Client: The target is phosphatidylethanolamine-binding protein from Cucujiformia: MDTDDIVPTILDVVPPSKITVTYPNDKSVELGTVLTPQQVKDDPEVRWDPTPDKYYTLLMIDPDAPSRRWAFLADVNHWLVANIKGCDLSTGEVLAEYAGAGPPKGTGFHRYIFVLFEHDGRVEFDEVKITKGTRLQRTRFSMKKFQKKYELDRVVAWNYFKAQGGGGDSEHKCVCL

The starting minibinder is: MSEEESEESSEEYAEAADEVVEEIKERMADPEFTEEDAQAMKSYFIFLGFEEGDPQFKEMEKLLYEKERASAELRRLRQ

Backbone model:
């Protein structure tokens, strides 16, 4: 399976399942779908098949900051919802509010990876909460350190899309100027 | 929220911001880090919430200017 080099560098193994991720206007994410920042501006609907009596933590990262070639600010934490019961996101604790893909012009395609952790009971997270407008504290988030700190060994599902800045979004309709 | 808590939060932000500048400075010295890569750093600073009055933004602009000048001079000599 082609994983856009996500396995084994970012995830140790290919997770057994896919997170169902659907952005507004029925834009489904299918492991490497190219989407625009406008299409992913608002948080998506997400679904998976939960195991009874388990908790889930959902993470969305960009490992390509500031660019894929020069990833020295990676990972960027785009969304973190912890202690979800079943697949009902509203039961979870939002530790990082959703920030859509907004890669700056000239940085190429970034991968935006959804990772789902399964755990047996609630975990006490002591992370600084990140609000929608906060960006600096999102950088240099290490998913691997996060997993080690909270013993989140079971990655049960994933998905990802790619997006770049500048192309369509920075060229407005009125380009005759 | 107390003054001490506000000052500690500002110090943590400033420390993180200084670390980002140091990473960029290290990359500016790398010959494989292109002028285009460097120009993208200005956009990334704005994305991160830095403002023109911030010391880190000023340092980044200085590094970018020096990189742009070096690149332009090299292109001139190669022609």
């Amino acid at each position: 399976m082609d994983t856009d080099d996500i396995v084994p560098t970012i995830l140790d193994v290919v997770p057994p399942s896919k997170i169902t991720v659907t952005y507004p206007n029925d834009k489904s994410v299918e492991l490497g779908t190219v989407l625009t920042p406008q299409q992913v501006k608002d948080d998506p609907e997400v679904r998976w098949d939960p195991t009874p009596d388990k908790y889930y933590t959902l993470l969305m990262i960009d490992p390509d900051a500031p660019s894929r070639r020069w990833a020295f600010l990676a990972d960027v934490n785009h969304w973190l919802v912890a202690n979800i019961k079943g697949c009902d996101l509203s039961t979870g604790e939002v530790l990082a509010e959703y920030a859509g893909a907004g890669p700056p012009k000239g940085t190429g395609f970034h991968r935006y990876i959804f990772v789902l952790f399964e755990h047996d009971g609630r975990v006490e997270f002591d992370e600084v909460k990140i609000t929608k407008g906060t960006r600096l504290q999102r950088t240099r988030f290490s998913m691997k350190k996060f997993q080690k700190k909270y013993e989140l060994d079971r990655v049960v599902a994933w998905n990802y899309f790619k997006a770049q800045g500048g192309g369509g979004d920075s060229e407005h309709k009125c380009v005759c100027l | 929220m107390s003054e001490e808590e506000s000052e500690e939060s500002s110090e943590e932000y400033a420390e993180a911001a200084d670390e980002v500048v140091e990473e960029i400075k290290e990359r500016m010295a790398d010959p494989e880090f292109t002028e285009e890569d460097a120009q993208a750093m200005k956009s990334y600073f704005i994305f991160l919430g830095f403002e023109e009055g911030d010391p880190q933004f000023k340092e980044m602009e200085k590094l970018l200017y020096e990189k742009e000048r070096a690149s332009a001079e090299l292109r001139r000599l190669r022609q």

Consultant: Every structure and binding effect discussed here is a computer prediction, not a measurement.

Client: What happens with binder mutations Glu5 to Asp, Glu23 to Leu and Ser43 to Asn? Glu5 has no lasting contact, Glu23 touches target Phe72 and forms a salt bridge with Arg140, and Ser43 grazes target Pro104.

Consultant: Predicted affinity rises, and this becomes the working design. Leu23 rests against target Phe72 and Arg140, Asn43 hydrogen-bonds to the target's Lys105 backbone, and Asp5 stays free. Nonpolar packing and the new bond may outweigh the lost salt bridge.

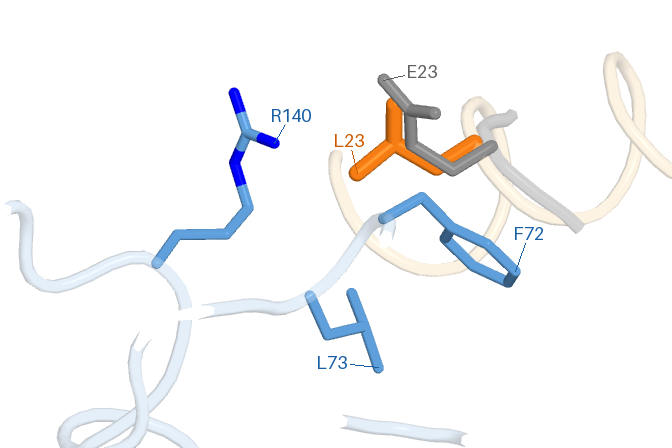
Glu23 to Leu near target Phe72, Leu73 and Arg140, with the old side chain gray, the new orange and the target blue. Each close-up shows one of several predicted models, with close polar atoms joined by dashes; some don't hold up in repeat predictions, and the text doesn't count them.

Client: How about Glu32 to Val, Phe33 to Trp and Phe47 to Trp? Loop residues Glu32 and Phe33 touch target Trp70, and Glu32 also bonds to Arg69. Phe47, in helix 2, meets target Pro104 and Arg135.

Consultant: That scores far below the working design. Trp33 keeps its contact and Trp47 adds a bond to the target's Gly102 backbone, but Val32 disengages and binder Asp37 loses its hydrogen bond to target Trp70. A loosened grip there may be the cost.

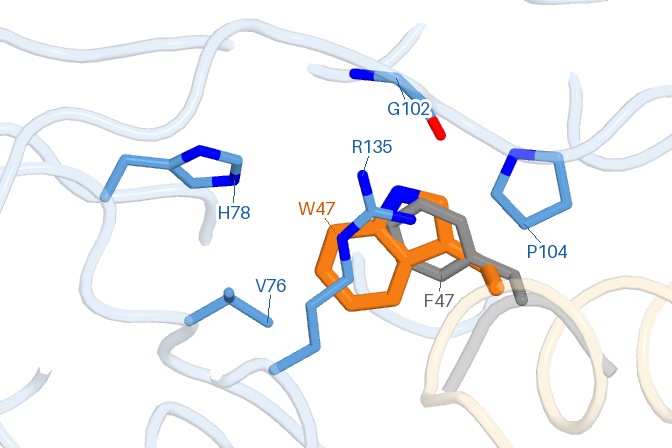
Phe47 to Trp beside target Gly102, Pro104 and Arg135.

Client: And Tyr13 to Phe, Leu23 to Trp, Ile24 to Trp and Ala40 to Asn? On the target, Tyr13 touches Leu136 and Gln137, Leu23 Phe72 and Arg140, Ile24 Phe72, and Ala40 Gly106.

Consultant: The variant ranks worse. Trp23 additionally reaches target Leu73 and Asn40 bonds to the Gly106 backbone, but Phe13 loses target Gln137 and Trp24 only skims Phe72. Adjacent tryptophans may be too bulky here.

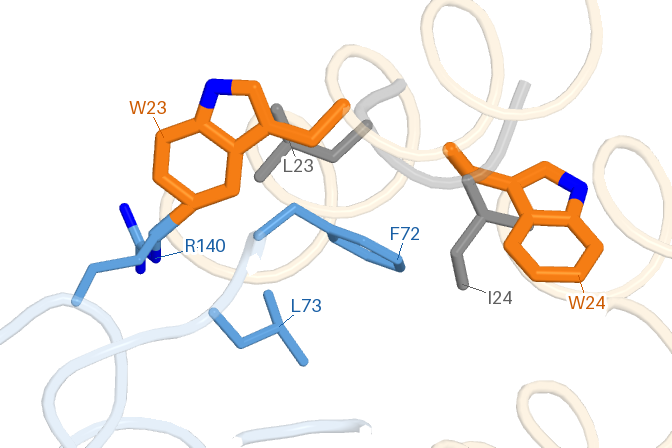
Leu23 to Trp and Ile24 to Trp near target Phe72, Leu73 and Arg140.

Client: What about Val20 to His, Ile24 to Ala, Ala29 to Asp and Phe47 to Lys? Val20 sits against target Leu73 and Leu136, Ile24 against Phe72, and Phe47 against Pro104 and Arg135. Ala29 is off the interface.

Consultant: This is expected to be a stronger binder and becomes the working design. His20 keeps its packing and hydrogen-bonds to target Thr139, while Lys47 bonds to the target's Gly102 backbone. Ala24 hardly reaches the target, and Asp29 stays clear. The added bonds plausibly help, though no mutation is isolated.

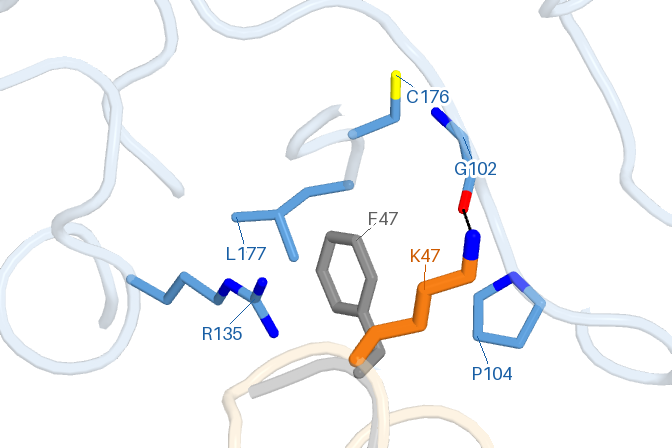
Phe47 to Lys near target Gly102, Pro104 and Arg135.

Client: Take Ala17 to Pro, Glu32 to Ala, Phe45 to Asn and Phe50 to Met. Ala17 grazes target Leu136, Phe50 leans on it, Phe45 grazes Leu73, and Glu32 contacts Arg69 and Trp70.

Consultant: Predicted affinity falls sharply, and no reliable binding arrangement emerges. Proline may disrupt helix 1, since it lacks the backbone hydrogen that helical bonding needs.

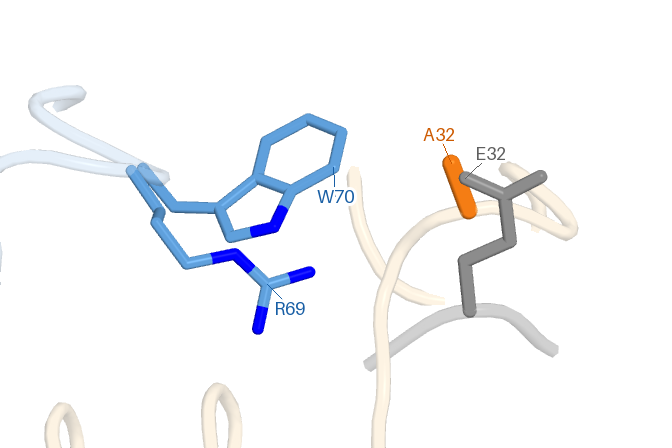
Glu32 to Ala beside target Arg69 and Trp70.

Client: Consider His20 to Leu, Phe33 to Trp, Asn43 to Ile and Lys47 to Gln. Phe33 touches target Trp70, and the others hydrogen-bond to target Thr139, Lys105 and Gly102, respectively.

Consultant: The predicted effect is strongly negative, and the binder's placement is uncertain. Leucine and isoleucine side chains cannot hydrogen-bond, and glutamine is shorter than lysine and uncharged, so several polar anchors probably weaken together.

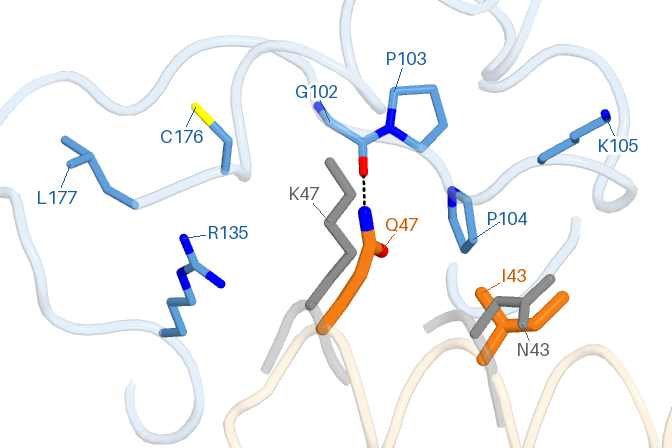
Lys47 to Gln and Asn43 to Ile near target Gly102, Pro104 and Lys105.

Client: What of Tyr13 to His, Asp37 to Thr, Asn43 to His and Tyr44 to Phe? Tyr13 touches target Leu136, Asp37 bonds to Trp70, and Asn43 to Lys105. Tyr44 nestles among target Ala65, Pro66, Leu73 and Pro104.

Consultant: It ranks much worse. Packing largely survives, and Phe44 even reaches target Thr139. However, Thr37 and His43 lose their predecessors' hydrogen bonds, and binder Lys47 lets go of target Gly102. Packing alone apparently cannot replace those bonds.

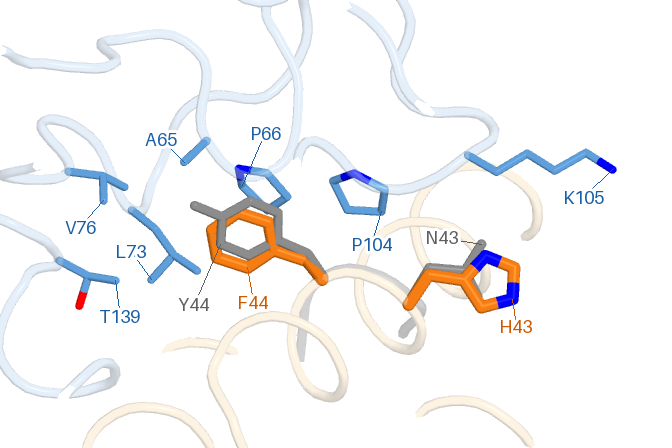
Tyr44 to Phe and Asn43 to His near target Pro66, Leu73, Pro104 and Lys105.

Client: Suppose we make Leu23 to Phe, Asp37 to Glu, Lys47 to Leu and Leu48 to Gly? Leu23 touches target Phe72 and Arg140, Asp37 bonds to Trp70, and Lys47 to Gly102. Leu48 contacts target Arg135, Leu136, Thr139 and Leu177.

Consultant: Expect a far weaker binder, with no dependable model of the complex. Glycine removes a well-packed side chain and tends to destabilize helices, while Leu47 cannot donate lysine's hydrogen bond. Either could contribute.

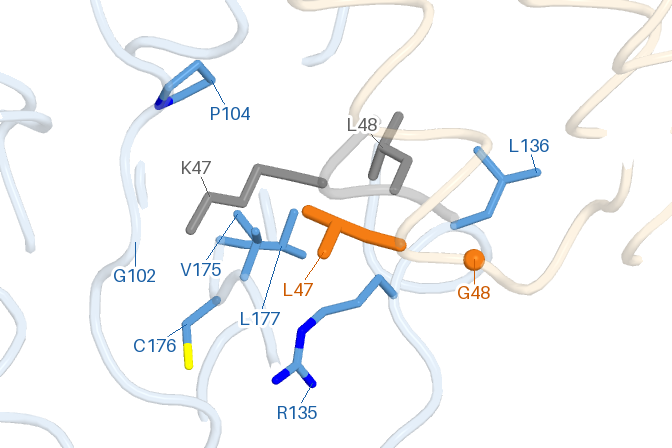
Lys47 to Leu and Leu48 to Gly near target Gly102, Arg135 and Leu136.

Client: How do Glu32 to Trp, Asn43 to Asp, Tyr44 to Lys and Leu48 to Gln fare? Glu32 meets target Arg69 and Trp70, and Asn43 bonds to Lys105. Tyr44 and Leu48 cover the target surface that includes Pro66, Leu73 and Leu136.

Consultant: They score well below the working design, leaving the binding geometry unresolved. Lys44 and Gln48 would bring polar groups onto a largely hydrophobic patch, where shedding water is probably costly.

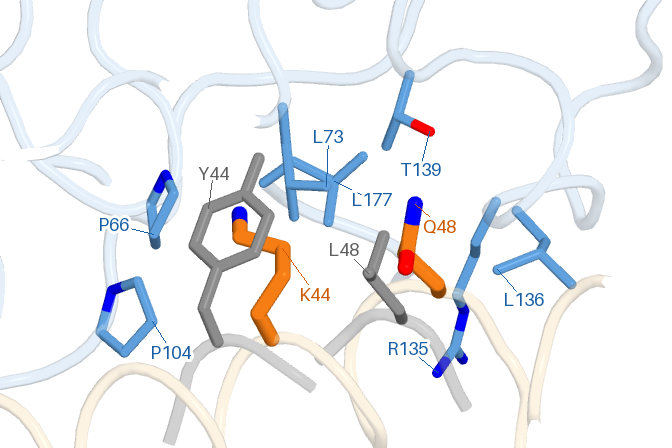
Tyr44 to Lys and Leu48 to Gln, overlaid on the working design's pose, near target Pro66, Leu73 and Leu136.

Client: And Glu32 to Val, Phe33 to Met and Tyr44 to Phe? Glu32 and Phe33 both touch target Trp70, and Tyr44 lies against target Ala65, Pro66, Leu73 and Pro104.

Consultant: Predicted affinity drops steeply, with no trustworthy placement. Val32 and Phe44 each appeared in an earlier poor variant, but never alone. Weaker packing around target Trp70 or the missing tyrosine hydroxyl could be responsible.

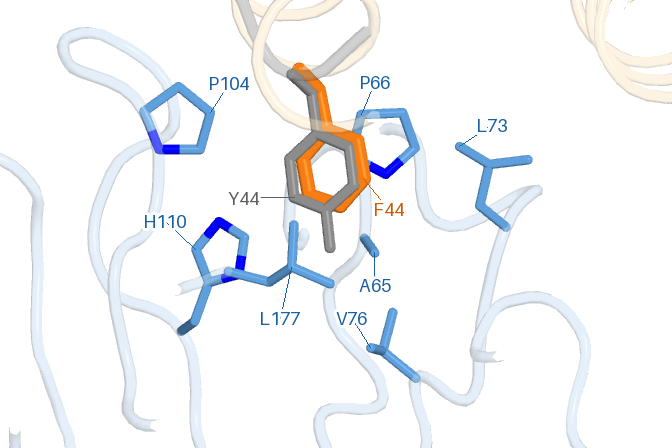
Tyr44 to Phe among target Ala65, Pro66, Leu73 and Pro104.

Client: What follows from Glu32 to Ala, Asp37 to Tyr, Leu48 to Gln and Phe50 to Tyr? Glu32 and Asp37 contact target Trp70, while Leu48 and Phe50 contact target Leu136.

Consultant: The variant ranks far worse, and the model cannot dock it convincingly. Both patches may suffer: Tyr37 replaces a compact hydrogen-bond acceptor with a large ring, and Gln48 makes a nonpolar contact polar.

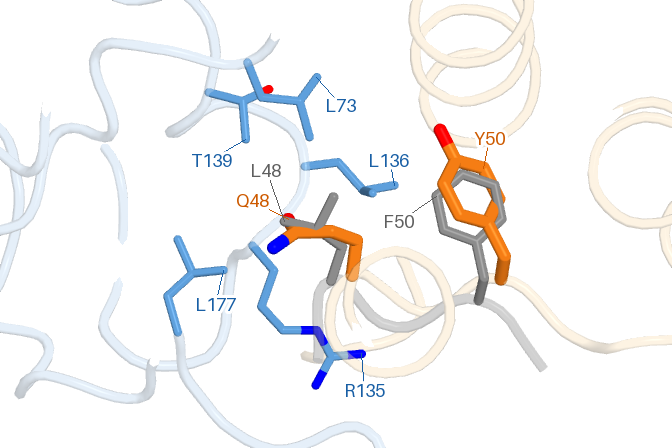
Leu48 to Gln and Phe50 to Tyr near target Arg135, Leu136 and Thr139.

Client: How about Ala17 to Ser, Leu23 to Pro, Arg27 to Lys and Ala40 to Leu? Ala17 brushes target Leu136, Leu23 touches Phe72 and Arg140, and Arg27 lies along Trp70 and Phe72. Ala40 abuts target Gly106 and Thr107.

Consultant: The predicted effect is heavily negative, and the bound orientation is unclear. Pro23 may kink helix 1, and Leu40 may crowd the target loop.

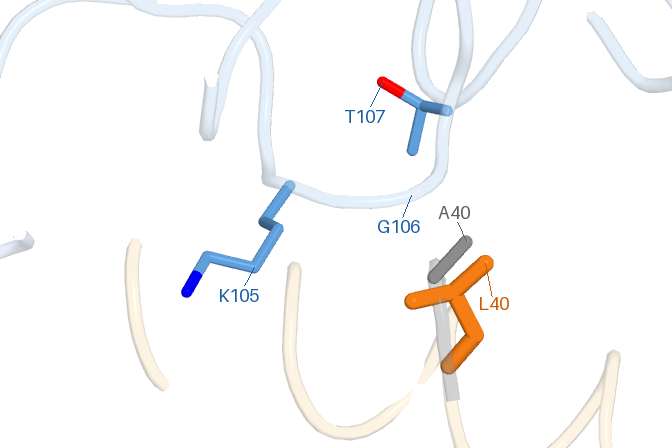
Ala40 to Leu beside target Lys105, Gly106 and Thr107.

Client: What about Glu32 to Phe, Leu48 to Phe and Gly49 to Gln? Glu32 contacts target Arg69 and Trp70, Leu48 touches Arg135, Leu136, Thr139 and Leu177, and Gly49 skims Arg135.

Consultant: This one scores far lower. Phe32 preserves its contacts and Gln49 settles against target Arg135, but Phe48 misses target Leu177, and binder Lys47 loses its backbone bond to Arg135. A bigger ring, or the loss of glycine's flexibility, may distort the end of helix 2.

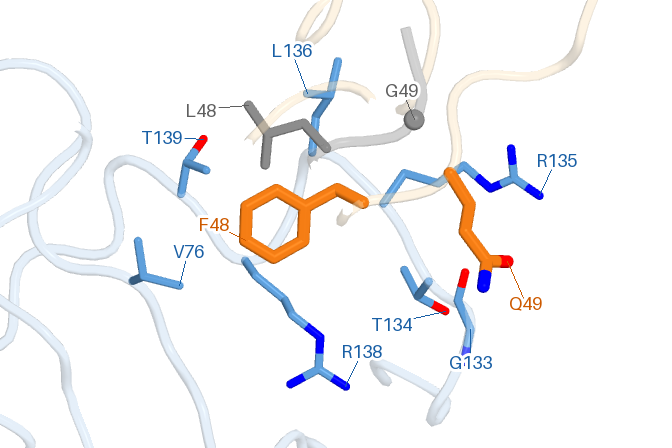
Leu48 to Phe and Gly49 to Gln near target Arg135, Leu136 and Thr139.

Client: Consider Ala17 to Phe, Glu32 to His, Lys47 to Glu and Phe50 to Ile. Ala17 grazes target Leu136 and Phe50 rests on it. Glu32 contacts target Arg69 and Trp70, and Lys47 bonds to Gly102 and Arg135.

Consultant: A much weaker binder is predicted. Phe17 and His32 change little, but Glu47 loses both bonds and Ile50 leaves the interface. Glutamate cannot donate to a backbone carbonyl as lysine can, which likely contributes.

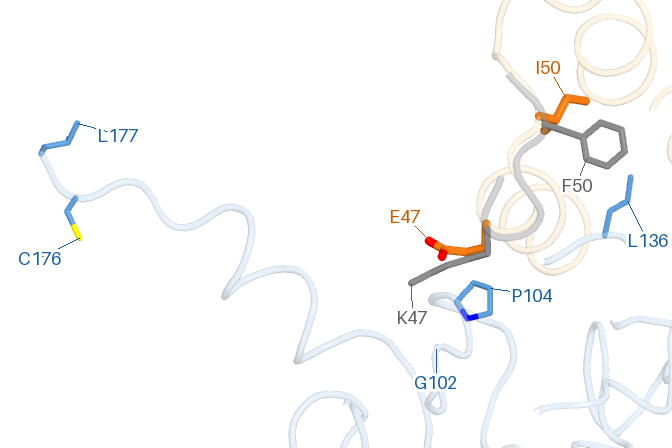
Lys47 to Glu and Phe50 to Ile near target Gly102, Pro104 and Leu136.

Client: And Glu3 to Arg, Glu8 to Leu, Ala16 to Tyr and Glu32 to Arg? Glu3 and Glu8 have no lasting contacts, Ala16 touches target Leu136, and Glu32 meets target Arg69 and Trp70.

Consultant: Predicted affinity rises, so these mutations are kept. Leu8 and Tyr16 both reach target Gln137, and Tyr16 retains Leu136. Arg32 preserves the old contacts, and Arg3 stays free. The wider packing may explain the gain.

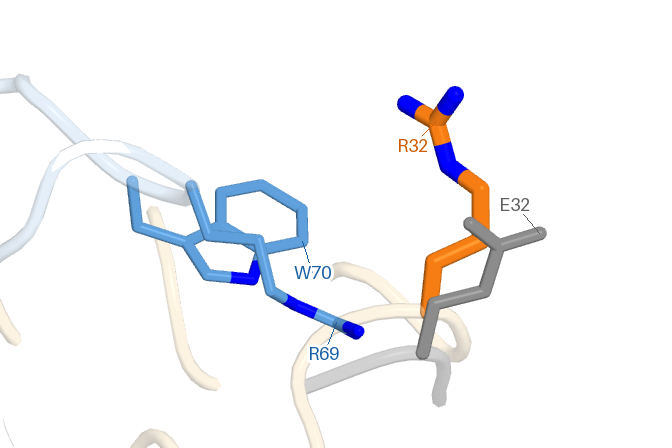
Glu32 to Arg beside target Arg69 and Trp70.

Client: Which design is best overall?

Consultant: That one, which ranks far better than the start and has a confidently predicted interface: MSREDSELSSEEYAEYADEHVELAKERMDDPRFTEEDAQAMKNYFIKLGFEEGDPQFKEMEKLLYEKERASAELRRLRQ

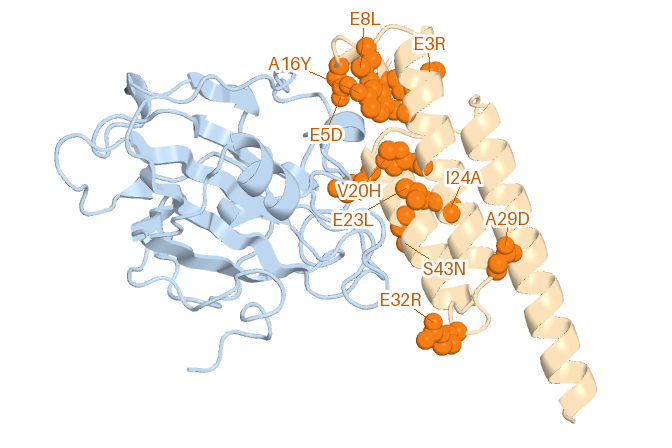
The final complex, with the target pale blue, the binder pale orange and side chains that differ from the start as orange spheres.

Client: What does this target want from a binder?

Consultant: The predictions favor hydrophobic packing edged with hydrogen bonds, although grouped mutations leave individual roles uncertain. Binder Tyr44 and Leu48 form the center, suggesting an aromatic ring against target Pro66, Leu73 and Pro104 and a branched aliphatic chain against Leu136. Binder Leu8, Tyr13 and Tyr16 cover target Leu136 and Gln137, while binder Leu23 and Arg27 lie on Phe72.

Target Trp70 is surrounded by binder Arg27, Asp30, Arg32, Phe33 and Asp37, whose short acidic side chain bonds to both Trp70 and Arg69. Binder His20, Asn43 and Lys47 supply polar groups for target Thr139 and the backbones of Lys105 and Gly102, respectively.

The predictions argue against removing those bonds, putting proline in helix 1, making binder positions 44 or 48 strongly polar, or adding bulk at positions 24, 40 and 48.